# A Helical Minibinder for YoeB

The target is the bacterial putative mRNA interferase YoeB.

Target sequence: MGRNRVPAASPRKRQPPEKRTGATRSGQGAPAKPAALVWADQAWEDYLWFSQNKPALHKRINRLIEEIQQTPYTGIGKPEPLKHELAGYWSRRVDDEHRLVYQVKGSQVLIAQCRFHYKKT

Starting minibinder: SQEELDAEYRKQIKAVAAKIEAQYDKVMARLKRRLKKAGGEEAEAVKFAMIRLHTLEQVFNDLMDDPDVELEEALKRLKKILAEMKSIR

Folding the sequences together gives this model.
């Protein structure tokens, strides 16, 4: 398990809820975005899923994002860097099962993943 | 006896953990080969698969380091992690 890791993407993409006319708050349900948050499509869908099904974890994710925006590489959630081909990505612990994976690029925070998927069907 | 039951769980936990480590190596090697051949959207797809695999390893390591998880529960969660690693393309 100390071996190298390589980035992944979902083999199956569904369109996330798109922000149609640039509408800002209502389409996301997310906290206000003082820094630019950019979401991978699946991560956004999962974030919305948490808002509807696991509000305590949704609140936890919001706290993690706020912490990332203030101190990207230290703080709550045991931030850890990803290595090798995933260099530049970091993870923080949402709970025992879920991890928030992100990358800070300039003034943007890119959210790559926030939910552990059990794929069946 | 309870001692015998616990010993069986520990034996199975050790076996599943070894399978998880082997599955991780197998999947990571495959994803690295795909990444070398991939461009554009395909490379991004492979990177997201690697992220998912990496987070499964983190969950695995946290579970193995948790002294308070009951043996039966630990075994169930480890089998789940293995199944998820097997699902990564």
């Amino acid at each position: 398990m100390g071996r190298n890791r390589v980035p992944a993407a979902s083999p199956r993409k569904r369109q996330p809820p798109e922000k149609r006319t640039g509408a800002t708050r209502s389409g996301q349900g997310a906290p206000a975005k003082p820094a630019a948050l950019v979401w991978a499509d699946q991560a956004w869908e999962d974030y919305l899923w948490f808002s509807q099904n696991k509000p305590a974890l949704h609140k936890r994710i919001n706290r993690l994002i706020e912490e990332i925006q203030q101190t990207p590489y230290t703080g709550i959630g045991k931030p850890e860097p990803l290595k090798h081909e995933l260099a530049g990505y970091w993870s923080r612990r949402v709970d025992d099962e879920h991890r928030l994976v992100y990358q800070v690029k300039g003034s943007q925070v890119l959210i790559a993943q926030c939910r552990f998927h059990y794929k069946k069907t | 006896s309870q001692e015998e039951l616990d010993a069986e769980y520990r034996k199975q936990i050790k076996a599943v953990a070894a399978k998880i480590e082997a599955q991780y190596d197998k999947v990571m090697a495959r994803l690295k080969r795909r990444l070398k051949k991939a461009g554009g959207e395909e490379a991004e797809a492979v990177k997201f698969a690697m992220i998912r695999l990496h987070t499964l390893e983190q969950v695995f390591n946290d579970l193995m380091d948790d002294p308070d998880v009951e043996l039966e529960e630990a075994l169930k969660r480890l089998k789940k992690i293995l199944a998820e690693m097997k699902s990564i393309r």

All structures and binding effects here are computed rather than measured, and may be mistaken.

## Helices 2 and 3 at the interface

The sequence containing E57K/E84Y is predicted to bind more tightly than the start and becomes the working design. Position 57 makes no lasting contact either way. Binder Y84 keeps the glutamate's contact with target F116, trades a hydrogen bond to the K119 backbone for one to E97, and reaches Y118. The binder also shifts, pairing its R77 with target D96. The aromatic ring is a plausible cause, though neither substitution is tested alone.

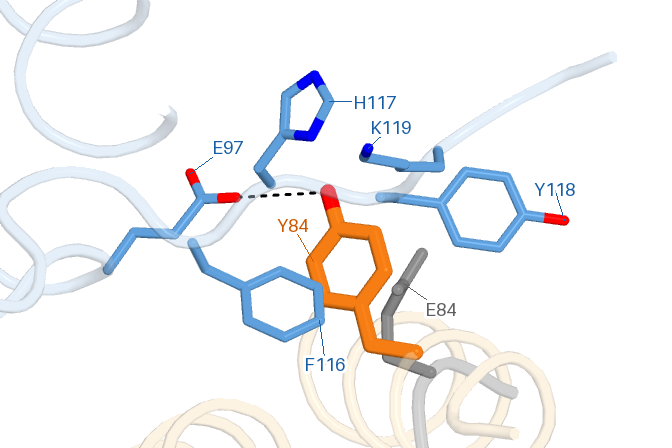
E84Y near target E97, F116 and Y118, with the old side chain gray, the new one orange and target residues blue. Only one of the repeated predictions is pictured each time, with dashes for its possible hydrogen bonds; only those that persist from model to model count as bonds in the text.

M50V/Y84W appears to leave predicted binding unchanged and is set aside. Valine keeps target L86 but loses E85, while tryptophan adds target H117 and gives up the hydrogen bond to E97. The two effects may be small or may cancel.

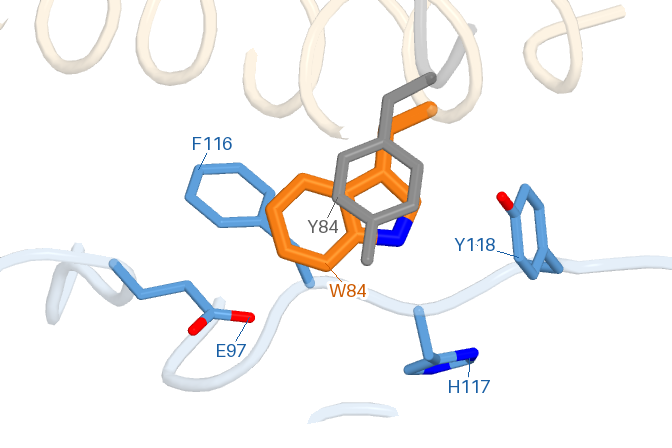
Y84W beside target E97, F116, H117 and Y118.

For modelled binding, I51V is harmful, so isoleucine stays. Valine retains target L86 and V101 and picks up L82, but no longer reaches Y89 or Q113. This largely hydrophobic patch seems to need isoleucine's extra carbon.

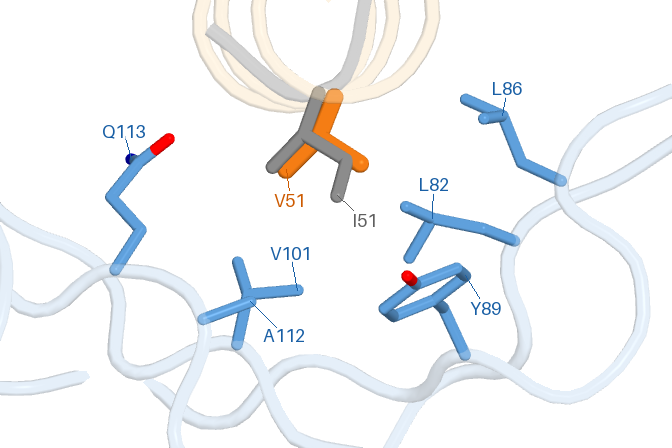
I51V among target L82, L86, Y89, V101 and Q113.

Modelled in the complex, the T55A variant is seemingly a stronger binder, and it is carried forward. Threonine touches target R99 and hydrogen-bonds to Q113, whereas alanine rests against F116. A smaller side chain may let helix 2 seat more comfortably, outweighing the lost bond.

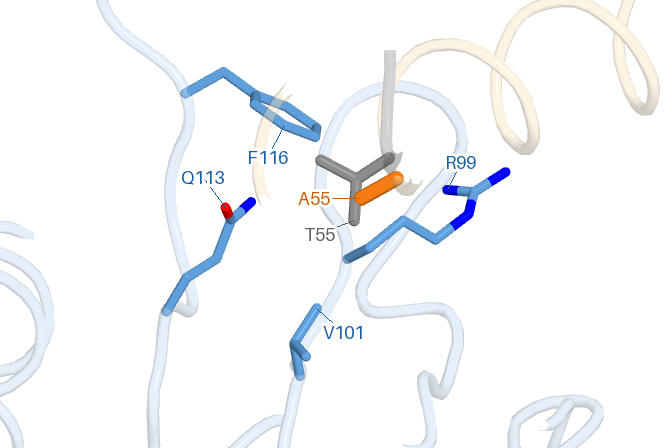
T55A with target R99, V101, Q113 and F116.

The computed affinity of the D62E variant is on par with the working design, which keeps aspartate. Both acids form salt bridges with target R93 and R99, so the extra length apparently adds little.

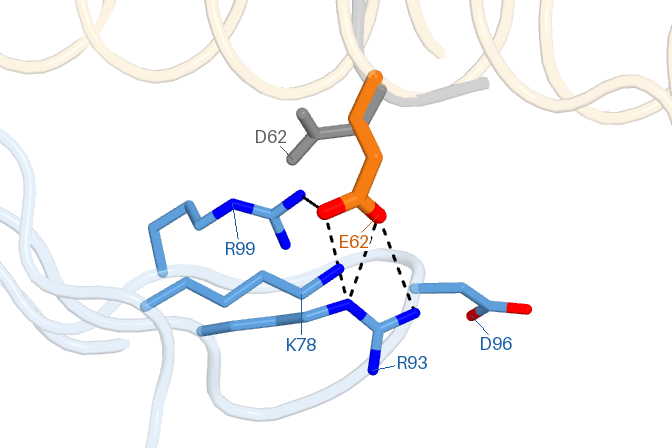
D62E near target R93 and R99.

With H54V in place, the binder is expected to bind better, and the substitution joins the working design. Valine preserves histidine's contacts with target L82 and L86 while dropping a hydrogen bond to the K83 backbone. A compact nonpolar group plausibly suits these two leucines better than a polar ring.

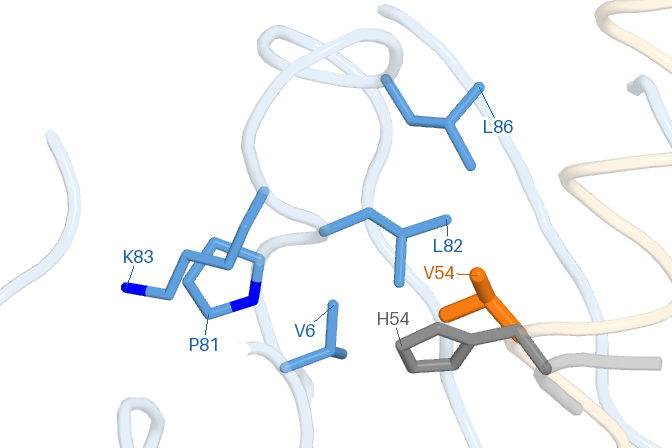
H54V beside target L82, K83 and L86.

## Helix 1 and the rim

The sequence containing K32R is predicted to bind with unchanged tightness and is not kept. Lysine only grazes target E85, while arginine forms a salt bridge with it. At the rim, competition from water may leave such a pair worth little.

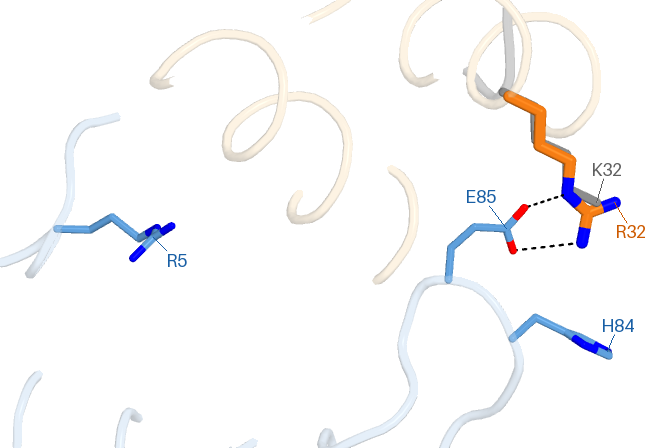
K32R near target H84 and E85.

E21D looks neutral for predicted binding and is also left out. Neither acid holds a contact with the target, and the charge is conserved.

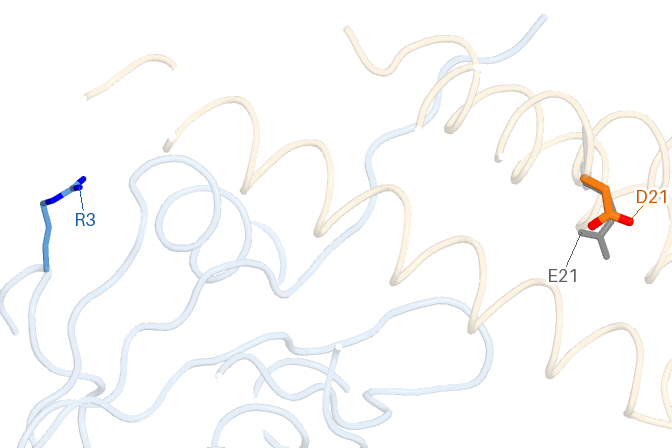
E21D with target R3.

For computed binding, K32M is inconsequential, and lysine remains. Methionine lies against target E85 more fully than lysine does, but as with arginine, the added contact brings no evident benefit.

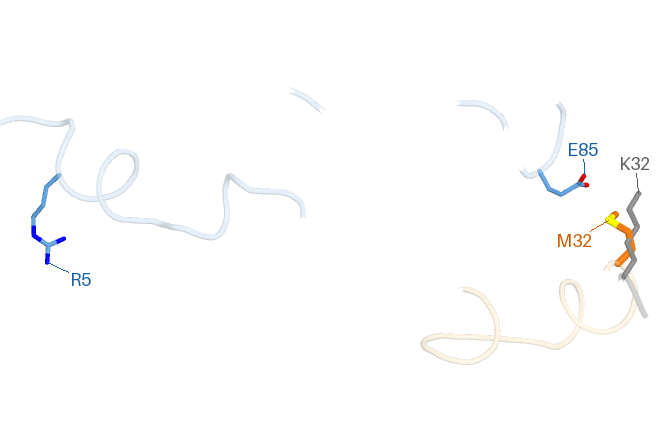
K32M near target R5 and E85.

## The central face and its flanks

The modelled Y24D/A55W variant seems a far weaker binder and is dropped. In the working design, binder Y24 has no regular partner on the target, while A55 sits against target R99 and F116. The variant cannot be placed reliably, so its contacts are unknown. Crowding by tryptophan is a reasonable suspicion, though this pair alone cannot establish it.

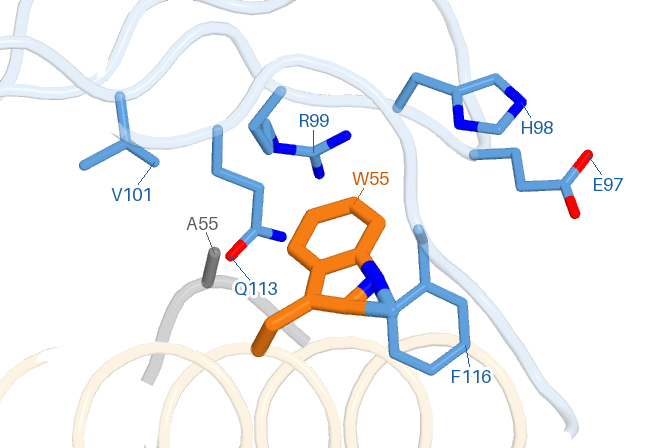
A55W with target R99, V101, Q113 and F116.

In silico, the V59N variant's affinity matches that of the working design, so valine stays. Valine touches target R99 and F116; asparagine leaves F116 and hydrogen-bonds to R99 and the E97 backbone. The new bonds may merely repay the lost nonpolar contact and the cost of stripping water from an amide.

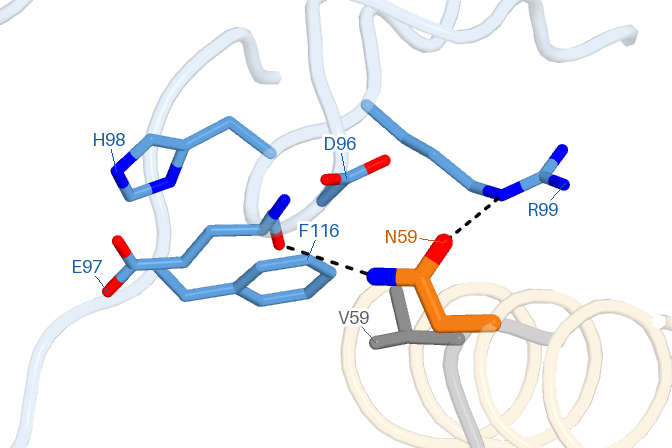
V59N beside target E97, R99 and F116.

With R77Y/Y84W in place, binding is expected to be far worse, and neither is kept. Tyrosine at 77 touches target E97 in place of arginine's salt bridge to D96. Tryptophan at 84 keeps its aromatic neighbours but loses the hydrogen bond to target E97. Since Y84W is tolerated alongside M50V, suspicion falls on R77Y or on the combination.

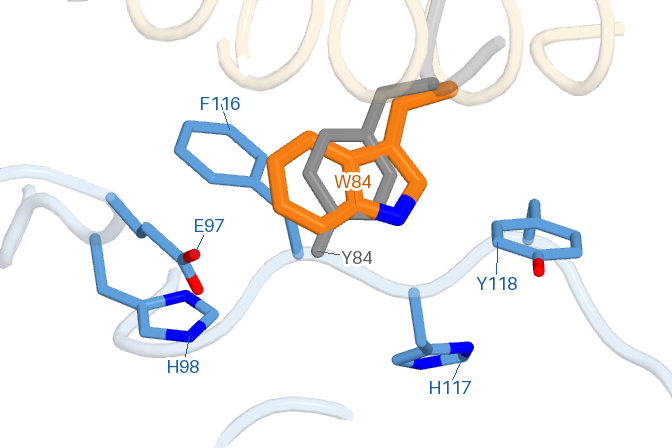
Y84W among target E97, F116, H117 and Y118.

The sequence containing A55N is predicted to bind far more loosely, and alanine is retained. Asparagine keeps target R99 but loses F116. Its neighbours suffer too: binder V54 parts from target L82, and binder V59 from target R99 and F116. A larger, polar group here appears to unseat this stretch of helix.

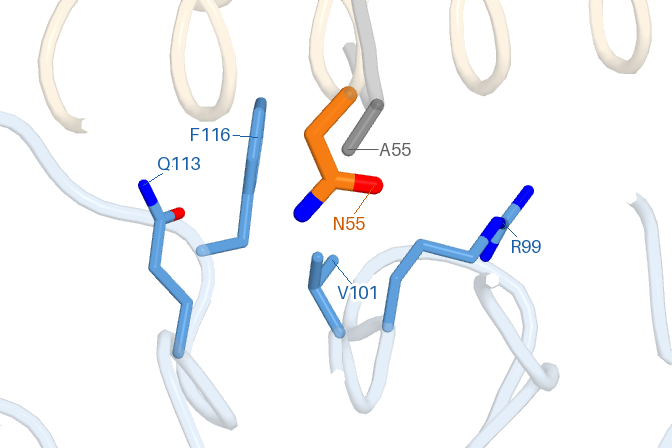
A55N with target R99, Q113 and F116.

M50R makes no apparent difference to predicted binding and is not adopted. Methionine lies along target E85 and L86, whereas arginine leaves L86 and forms a salt bridge with E85. As at position 32, pairing with this glutamate seems to yield no net gain.

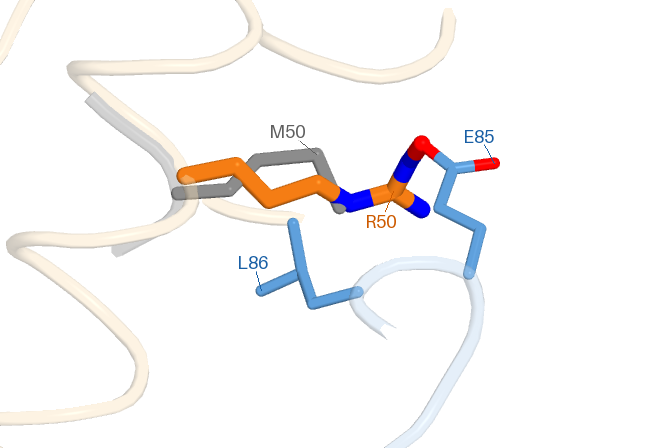
M50R beside target E85 and L86.

For modelled binding, Y24V/V59L is harmful, and the pair is discarded. Position 24 engages the target in neither form. Leucine at 59 keeps target R99 and F116 and adds E97, while binder A55 loses touch with R99. Leucine may crowd the interface, or valine may destabilize helix 1; the contacts do not settle which.

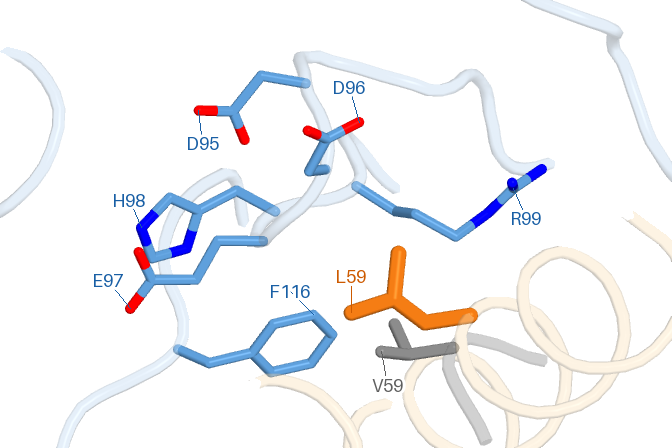
V59L near target E97, R99 and F116.

Modelled alone, Y24D seems to bind no differently, and tyrosine stays. Neither residue makes a persistent target contact. This tolerance points to A55W as the likely source of the large loss with Y24D/A55W.

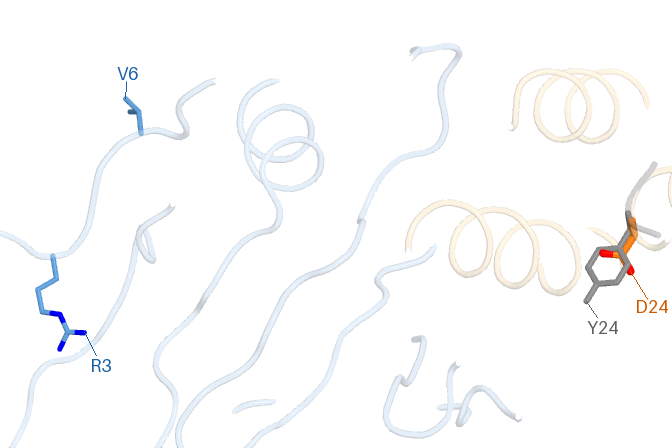
Y24D with target R3 and V6.

The computed affinity of the K32H/I51Y variant falls far below that of the working design, which stands. Histidine gains a hydrogen bond to target E85. Tyrosine keeps isoleucine's partners and adds target A112, but binder F48 loses both A40 and A112. Given the earlier tolerance at position 32, the likelier explanation is that the bulky ring displaces F48.

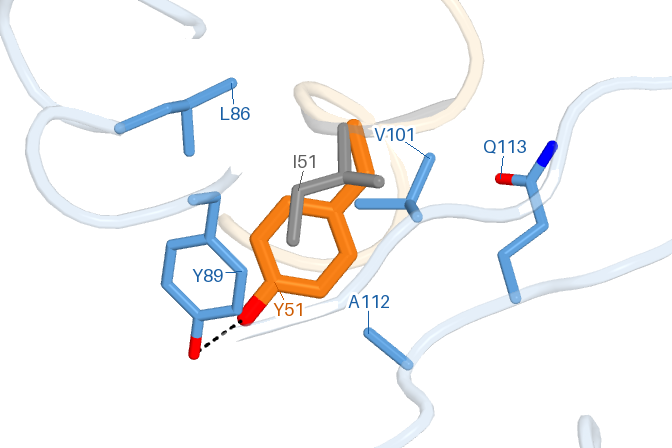
I51Y among target L86, Y89, V101 and A112.

With Y24R/A55D in place, the binder is expected to bind far worse, and the variant is rejected. Position 24 again finds no partner. Aspartate at 55 keeps target F116 and hydrogen-bonds to Q113 but leaves R99. The binder shifts, separating its V54, Q58 and V59 from target L82, S91 and R99, respectively. The resemblance to A55N suggests that position 55 is responsible.

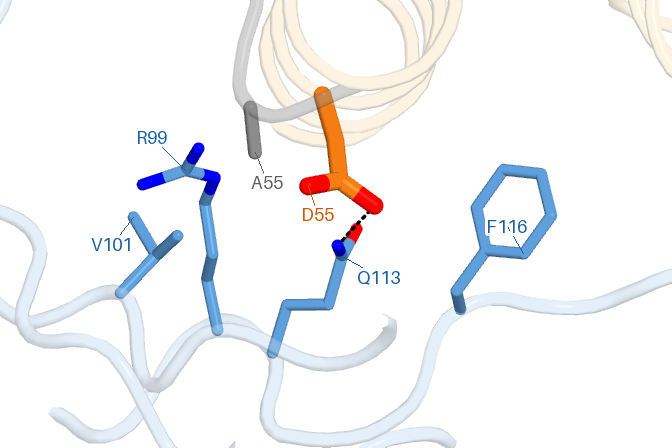
A55D with target R99, Q113 and F116.

The sequence containing R77H/A83I is predicted to bind about as tightly as the working design and is not carried forward. Histidine exchanges the salt bridge to target D96 for contact with E97 and a hydrogen bond to Y118, while position 83 moves from target Y118 to K119. The D96 bridge thus seems replaceable, so its loss alone is unlikely to explain the R77Y/Y84W result.

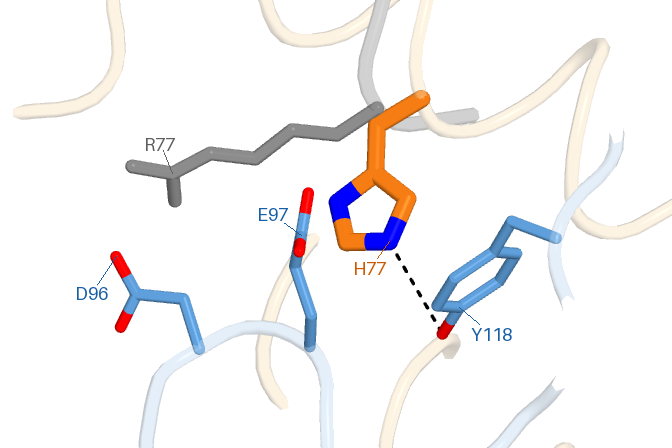
R77H near target D96, E97 and Y118.

## The interface as a whole

The best design carries H54V/T55A/E57K/E84Y and is predicted to bind far better than the start.

Final sequence: SQEELDAEYRKQIKAVAAKIEAQYDKVMARLKRRLKKAGGEEAEAVKFAMIRLVALKQVFNDLMDDPDVELEEALKRLKKILAYMKSIR

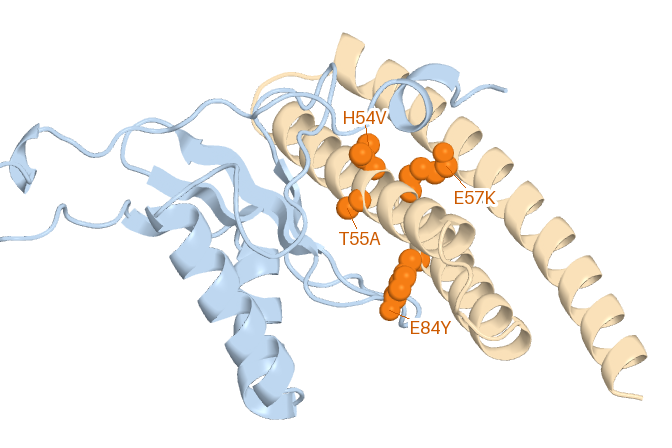
The final complex, with the target pale blue, the binder pale orange and side chains that differ from the start as orange spheres.

The predictions favor a closely fitted, nonpolar face on binder helix 2. F48 meets target A40 and A112, I51 fills the patch formed by L86, Y89 and V101, and V54 lies against L82 and L86. Binder A55 and V59 face target R99 and F116, with alanine the best residue tried at 55. Polar contacts border this face, linking binder Q58 to target S91 and an acid at 62 to target R99.

On helix 3, the favored design places a tyrosine at 84 against target F116, H117 and Y118, with a hydrogen bond to E97. Binder R77 and K80 complement the acidic target residues D96 and E97, although these pairings appear negotiable.

The predictions argue against larger or polar residues at 55, against shortening I51 and probably against enlarging it, and against the pairs R77Y/Y84W and Y24V/V59L. Extra salt bridges to target E85 bring no expected gain. Across these variants, side chains of suitable size seem to matter more than additional polar bonds.